# Reading a minibinder interface on a SnoaL-like protein

A histidine sits beside a phenylalanine in a loop of the target, a SnoaL-like domain-containing protein from Actinomycetes. Its ring can both pack against other side chains and form hydrogen bonds. The site also includes methionines, valines, threonines, a few charged residues and a loop with adjacent glycines.

Target sequence: MHMSTTTDHPARLAGQASREAASGRRKDEWLALFADDACVEDPVGPSHFDPEGKGHRGLEAISRFYDMTIATTESLEFLITDSLVCGNENVTIGTIRSVVGGAQIDAEGVIIYRVNEEGKIASLRAFWEVERAMKTVRTL

The starting design is a helical minibinder of 85 residues that faces the target with its second and third helices.

Starting sequence: MEELEKLIEELAKSKSKREAVRILVEMYQLVQENGEEWGFSPEDAREFLDELEKMLMGFFRFKISEIREFARKLLELLRKYVKKQ

Predicted complex (target, then binder):
């Protein structure tokens, strides 16, 4: 059983656009992809950037998340191995590879993008484990 | 253990985020590989690694001027662990 390869599904297109804008450091383009009340969780659950694990809700919080994370990388690459569409959600499987301060960190996991009826991202949830990513860290 | 202390001293003197990140990564690997041999309890090793993780994952926001005080914190932790032995 093979998933459809059409790239026109709204959730898959939104996920792709999100990754491309983030990789290109195009902040305004990236923010425009989100619904006004969207929530970003990356990683899902309590973490350094989200100690209570409640997510970054609303465009102002999402903008601060961008500034604290994406904006500070020297490079950001998404190494995607699979992409699934179910309902209004895209499940992207792969690795978020970031370079910061000359060190490469691989966050292997899953990113789930849910879109609303307008095709805007209502929810972005990245699942990866900090301890596991830290084991991948190496200097370049 | 001398190697770790040397890295902490180098961290205190680092002049750029890139240099600081490199040193932090090296410390992380060194503690992972040698903490038990050095006599760190599992709890103490986890505490030290947790501080390194917080700095590395939060590297994006801190100013390089804060690195000297962080290095002092790490040295204080290390000395505390040695005293427990």
């Amino acid at each position: 059983m093979h998933m459809s390869t059409t790239t026109d599904h709204p959730a898959r297109l939104a996920g792709q656009a999100s990754r491309e804008a983030a990789s290109g450091r195009r902040k305004d383009e990236w923010l425009a992809l989100f619904a006004d009340d969207a929530c970003v969780e990356d990683p899902v659950g309590p973490s350094h950037f989200d100690p209570e694990g409640k997510g970054h809700r609303g465009l102002e919080a999402i903008s601060r998340f961008y500034d604290m994370t994406i904006a500070t990388t020297e490079s950001l690459e998404f190494l995607i191995t699979d992409s699934l569409v179910c309902g209004n959600e895209n499940v992207t499987i792969g690795t978020i590879r970031s370079v910061v301060g000359g060190a490469q960190i691989d966050a292997e996991g899953v990113i789930i993008y849910r879109v609303n009826e307008e095709g805007k991202i209502a929810s972005l949830r990245a699942f990866w484990e900090v301890e596991r990513a830290m084991k991948t860290v190496r200097t370049l | 253990m001398e190697e770790l202390e040397k890295l902490i001293e180098e961290l205190a003197k680092s002049k750029s985020k890139r240099e600081a990140v490199r040193i932090l990564v090296e410390m992380y690997q060194l503690v992972q590989e040698n903490g038990e041999e050095w006599g760190f309890s599992p709890e103490d090793a986890r505490e030290f690694l947790d501080e390194l993780e917080k700095m590395l994952m939060g590297f994006f926001r801190f100013k390089i001027s804060e690195i000297r005080e962080f290095a002092r914190k790490l040295l204080e932790l290390l000395r505390k662990y040695v005293k427990k032995q």

Every structure and outcome here comes from computation, and no binding was measured. Each step mutates the current lead, the best design so far, and is compared with it.

## Step 1: Y28A/K54H

Binder Tyr28, in helix 2, rests on target Met134, while Lys54, in helix 3, grazes target His48. What happens when they become alanine and histidine?

Result: The pair is predicted to impair binding and is dropped. The variant cannot be placed reliably on the target. Losing the tyrosine's cover over Met134 is a plausible cause, though the mutations are not separated.

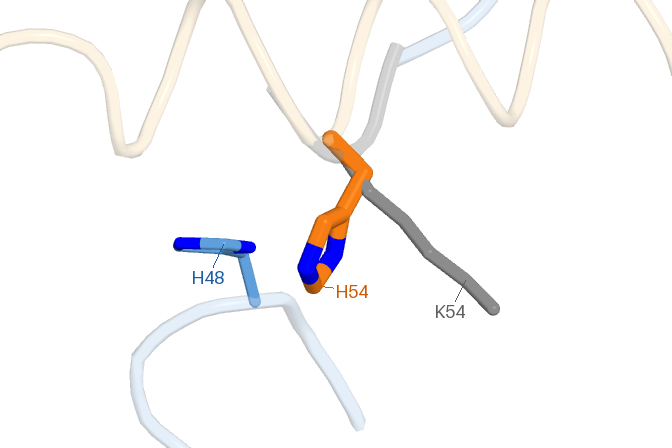
K54H near target His48, with the old side chain in gray, the new one in orange and the target residue in blue. The close-ups each come from a single predicted structure, whose polar contacts are dashed; the text counts only contacts that most of the models share.

## Step 2: M57Q

Binder Met57, in helix 3, lies against target His48 and Trp128. Can glutamine, similar in length but polar, take its place?

Result: This mutation is expected to hurt, so methionine stays. No dependable bound arrangement emerges. The likely problem is that an amide gives up favorable interactions with water when it enters a largely nonpolar patch.

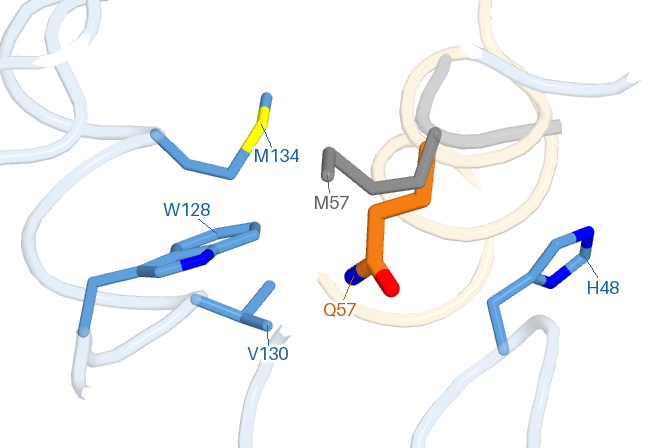
M57Q with target His48, Trp128, Val130 and Met134.

## Step 3: E53K/G58E

In binder helix 3, Glu53 touches target Met134 and Gly58 brushes target Phe49. What follows from reversing the first residue's charge and making the second acidic?

Result: Predicted binding suffers, and the starting design remains the current lead. The new contacts are uncertain. A carboxylate may be unwelcome beside the Phe49 ring, but the charge reversal could equally be responsible.

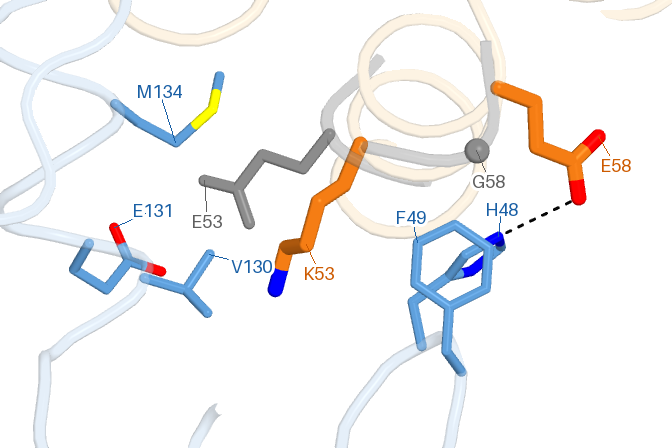
E53K/G58E with target His48, Phe49, Glu131 and Met134.

## Step 4: R18L/Y28R

Binder Arg18, in helix 2, forms a salt bridge with target Glu74 and touches Gly101, while Tyr28 covers target Met134. What if the former turns nonpolar and the latter positive?

Result: The pair is predicted to impair binding severely and is discarded. There is no trustworthy model of the complex, but leucine cannot form the salt bridge, and arginine probably suits Met134 less well than an aromatic ring does.

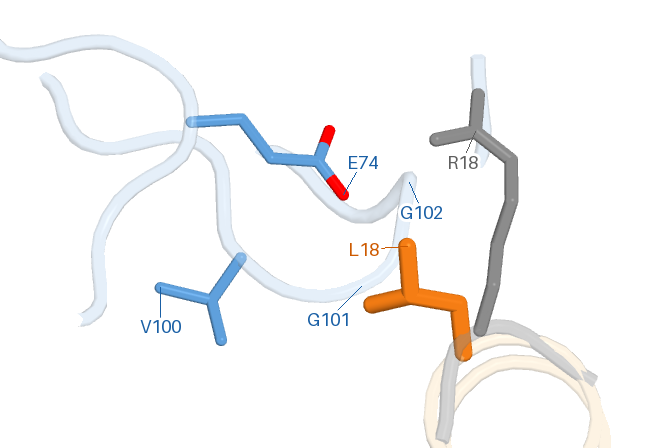
R18L, laid onto the earlier design's pose, with target Glu74, Val100, Gly101 and Gly102.

## Step 5: Q32N/F60L

Binder Gln32, in helix 2, just reaches target Lys135, and Phe60, in helix 3, lies on target Met68 and Thr72. How does the design respond to smaller side chains at both?

Result: Little change in binding is expected, and the current lead stands. Asn32 still skims Lys135, while Leu60 meets Thr72 and Val100 on the target. One nonpolar contact seems to substitute for another.

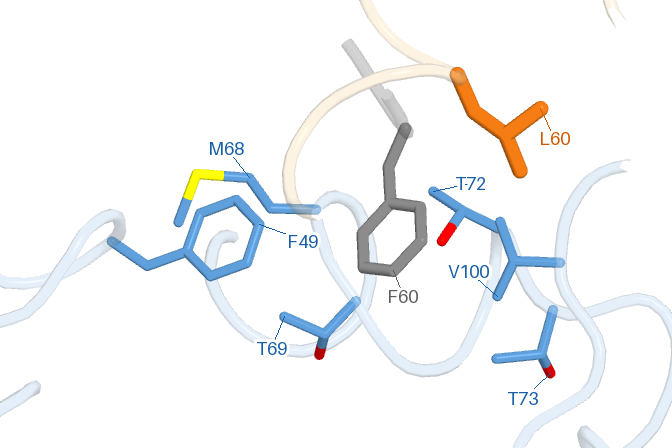
F60L with target Phe49, Met68, Thr72 and Val100.

## Step 6: V21T/R61L

Binder Val21, in helix 2, sits against target Gly101, and Arg61, in helix 3, runs along target Phe49 and Met68. Does it matter if one gains a hydroxyl and the other loses its charge?

Result: Binding is predicted to stay about the same, so neither mutation is kept. Thr21 still touches Gly101, whereas Leu61 makes no lasting contact. This suggests that the packing of Arg61 contributes little.

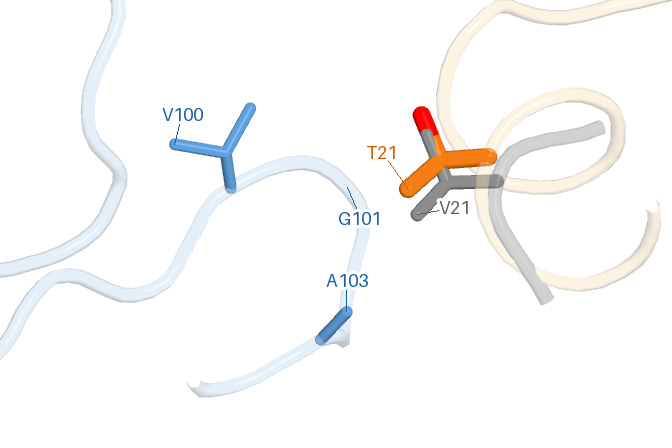
V21T with target Val100, Gly101 and Ala103.

## Step 7: V21M/F60N

Binder Val21 touches target Gly101, and Phe60 touches target Met68 and Thr72. What comes of a longer nonpolar side chain at 21 and a small amide at 60?

Result: Together they are predicted to improve binding, and the variant becomes the current lead. Met21 spreads over target Val100, Gly101 and Ala103, while Asn60 rests on Thr72 and hydrogen bonds to its backbone. Either gain may outweigh the contacts lost elsewhere, between binder Val25, Glu53 and Arg61 and target Thr139, Met134 and Phe49, respectively.

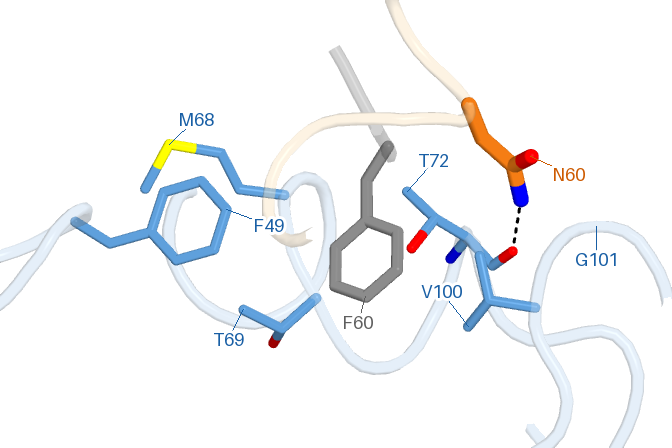
F60N with target Phe49, Met68, Thr72 and Val100.

## Step 8: N60R

Binder Asn60 now hydrogen bonds to the backbone of target Thr72. How does arginine, a longer and charged donor, compare?

Result: The swap is expected to hurt, and asparagine is retained. Arg60 makes the same kinds of contact with Thr72, so contacts do not explain the difference. Holding a long, flexible side chain still may cost more.

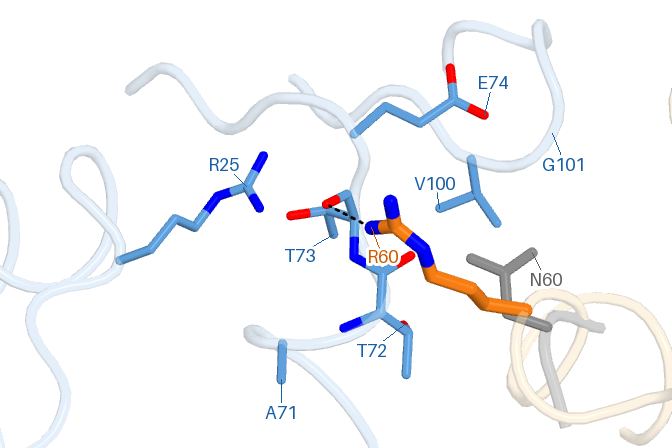
N60R with target Arg25, Thr72, Glu74 and Val100.

## Step 9: Q29H

Binder Gln29, in helix 2, hydrogen bonds to the backbone of target Val137. What does a histidine ring do here?

Result: Histidine is expected to help and joins the current lead. It keeps the hydrogen bond and also leans on Val137, a dual role that probably explains the gain. Elsewhere, binder Arg18, Val25 and Glu53 pick up target Gly102, Thr139 and Met134, respectively, while Met21 leaves target Val100 and Glu53 leaves target Val130.

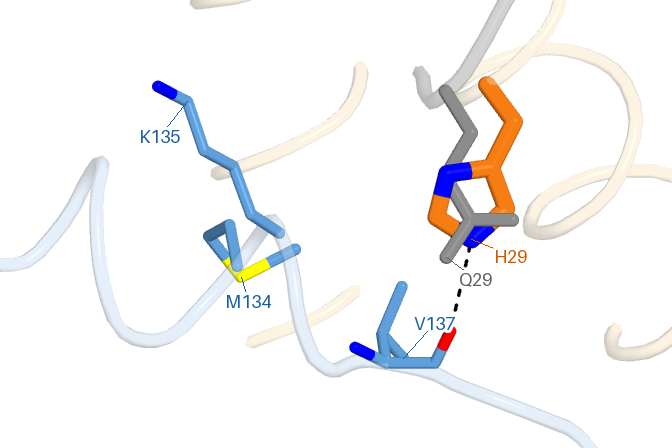
Q29H with target Met134, Lys135 and Val137.

## Step 10: R18K/K54H

Binder Arg18 lies across target Gly101 and Gly102, and Lys54 now rests on target His48. What is the effect of lysine at 18 and histidine at 54?

Result: Predicted binding hardly moves, and the current lead is unchanged. Lys18 has no stable partner, and His54 only brushes His48. New contacts may compensate, since binder Glu53 touches and hydrogen bonds to His48 and Met57 reaches target Phe49.

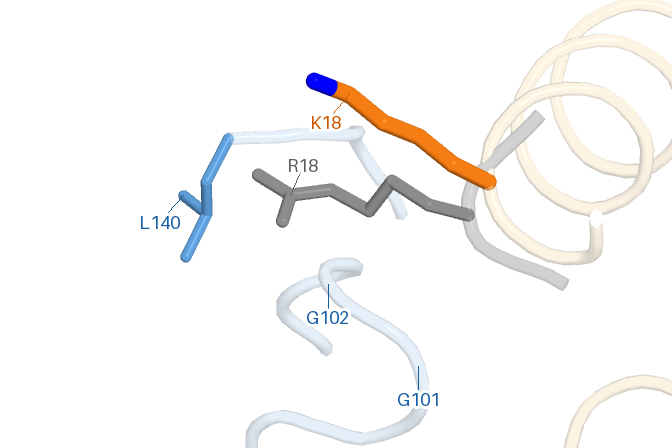
R18K with target Gly101, Gly102 and Leu140.

## Step 11: R22K/H29Q

In binder helix 2, Arg22 touches target Thr139, and His29 engages target Val137. What if arginine becomes lysine as histidine reverts to glutamine?

Result: This combination is expected to hurt badly and is set aside. Lys22 still touches Thr139, and Gln29 keeps the backbone hydrogen bond but loses the packing on Val137. Undoing step 9 probably contributes, although such modest contact changes do not account for so large a drop.

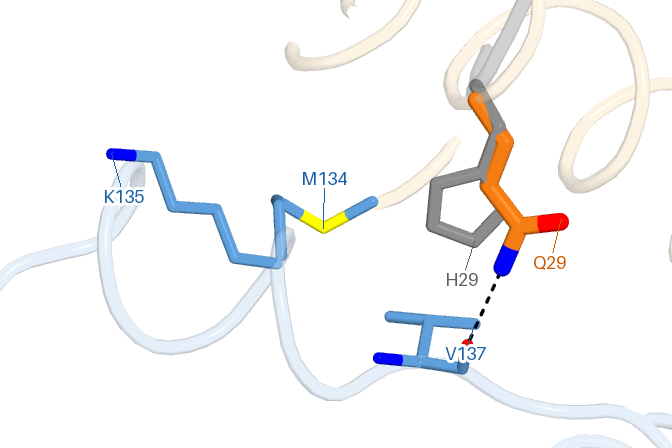
H29Q with target Met134, Lys135 and Val137.

## Step 12: R18F/R22I

Binder Arg18 covers target Gly101 and Gly102, and Arg22 meets target Thr139. Can hydrophobic residues do these jobs?

Result: The exchange is predicted to impair binding greatly, so both arginines stay. The variant finds no convincing position on the target. These sites may need long, water-compatible side chains, and losing positive charge could weaken attraction to acidic residues such as target Glu74.

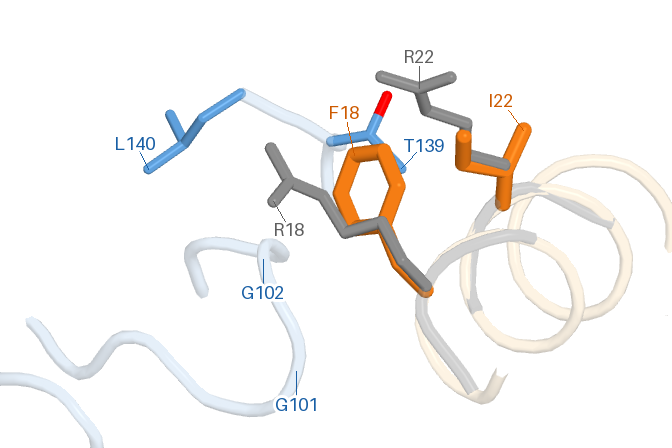
R18F/R22I, laid onto the earlier design's pose, with target Gly101, Gly102, Thr139 and Leu140.

## Step 13: H29E/F59L

Binder His29 holds target Val137, while Phe59, in helix 3, lies on target Val100 and Gly101. How do glutamate and leucine fare in their places?

Result: The predicted effect is about neutral, and neither is adopted. Glu29 loses steady contact, and Leu59 only skims its partners. Binder Arg18 gains a hydrogen bond to the backbone of target Leu140, and Met21 regains Val100, which may offset the losses. His29 thus appears replaceable in some settings.

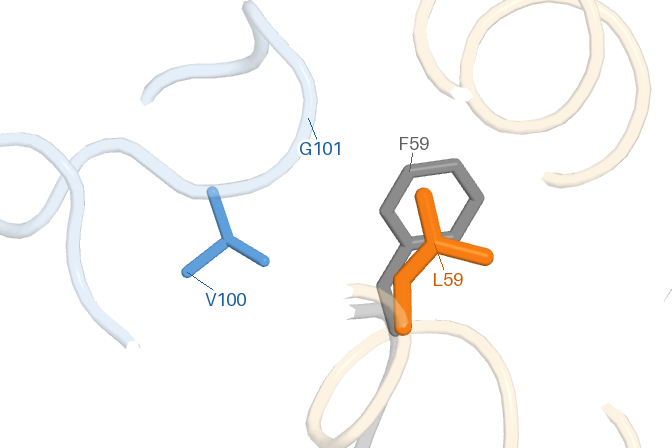
F59L with target Val100 and Gly101.

## Step 14: L24I/M57F

Binder Leu24, in helix 2, has no regular contact with the target, and Met57 touches target His48. What happens with isoleucine at 24 and an aromatic ring at 57?

Result: The pair is predicted to improve binding, and both are carried forward. Ile24 stays out of the interface, whereas Phe57 nestles among target His48, Phe49, Ile105, Val130 and Met134. Binder Glu53 also hydrogen bonds to His48, and Leu56 reaches Ile105. Filling this mostly nonpolar pocket is a likely reason, consistent with step 2, though Ile24 may contribute indirectly.

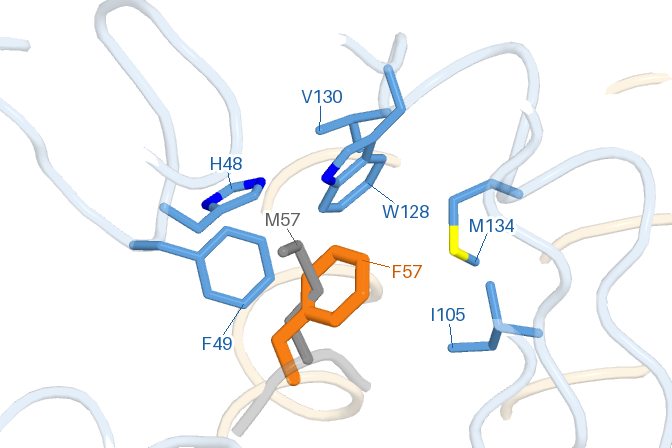
M57F with target His48, Phe49, Ile105, Trp128, Val130 and Met134.

## Step 15: K54H/G58F

Binder Lys54 rests on target His48, while Gly58 now lacks a steady partner. What follows when both positions receive rings?

Result: These mutations are expected to help, and both enter the current lead. His54 only grazes His48, but Phe58 presses against target His48, Phe49 and Met68. The added nonpolar surface is a plausible source of the gain, given that K54H belonged to a neutral pair in step 10, but neither mutation is tested alone.

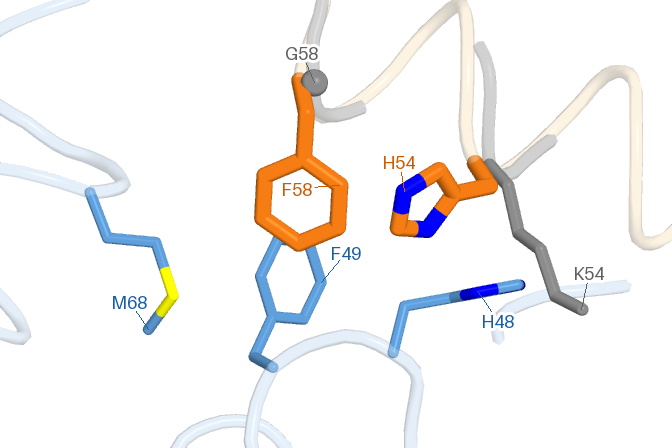
K54H/G58F with target His48, Phe49 and Met68.

## Step 16: H54N/F59I

Binder His54 lightly touches target His48, and Phe59 sits on target Gly101. What does removing both rings do?

Result: No real change in binding is predicted, so the current lead holds. Asn54 brushes His48, and Ile59 brushes target Val100 and Gly101. Binder Asn60 trades packing on target Thr72 for a backbone hydrogen bond, among other small shifts. Neither ring seems essential.

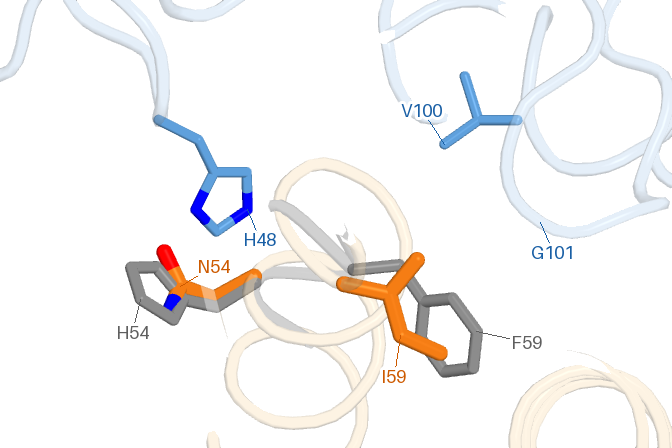
H54N/F59I with target His48, Val100 and Gly101.

## Step 17: D50S/F62Y

Binder Asp50, in helix 3, just reaches target His48, and Phe62, in a loop, makes no persistent target contact. What do serine and tyrosine bring?

Result: Binding is expected to remain much the same, and the pair is not kept. Ser50 is still marginal and Tyr62 still finds no partner, so both probably lie too far from the main interface to matter much.

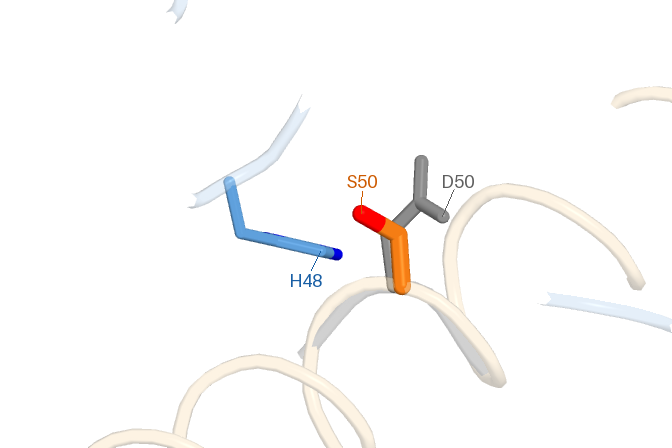
D50S with target His48.

## The final design and what this target wants

The best design overall comes from step 15. It carries V21M/L24I/Q29H/K54H/M57F/G58F/F60N and is predicted to bind far better than the start, with a confidently modelled interface.

Final sequence: MEELEKLIEELAKSKSKREAMRIIVEMYHLVQENGEEWGFSPEDAREFLDELEHMLFFFNRFKISEIREFARKLLELLRKYVKKQ

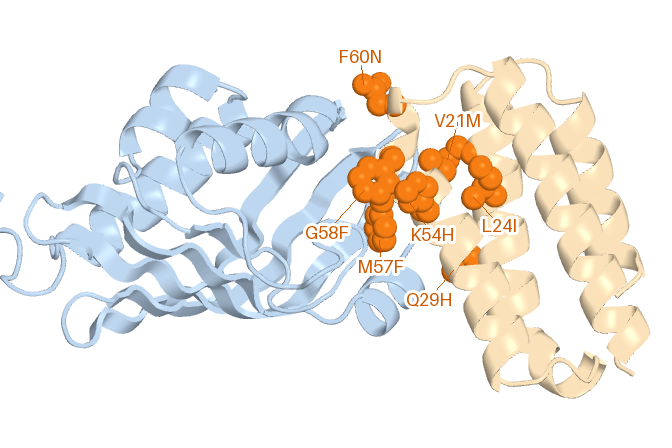
The whole final complex, with the target in pale blue, the binder in pale orange and side chains that differ from the start as orange spheres.

On binder helix 3, the predictions favor aromatic residues at 57 and 58 around target His48 and Phe49, extending toward Ile105, Val130, Met134 and Met68. Beside them, binder Glu53 hydrogen bonds to His48 and Leu56 covers Ile105. At 60, facing target Thr72, a compact asparagine is preferred to arginine.

On helix 2, they favor methionine at 21 against target Gly101 and Ala103, valine at 25 and histidine at 29 against Val137, and tyrosine at 28 over Met134. They also favor keeping the arginines at 18 and 22, the former bridging to target Glu74. Binder positions 32, 50, 54, 59, 61 and 62 appear more tolerant.

The predictions argue against glutamine at 57. Less certainly, because these mutations come in pairs, they also disfavor hydrophobic replacements at 18 and 22, loss of the ring at 28, lysine at 22 with glutamine at 29, and lysine at 53 with glutamate at 58.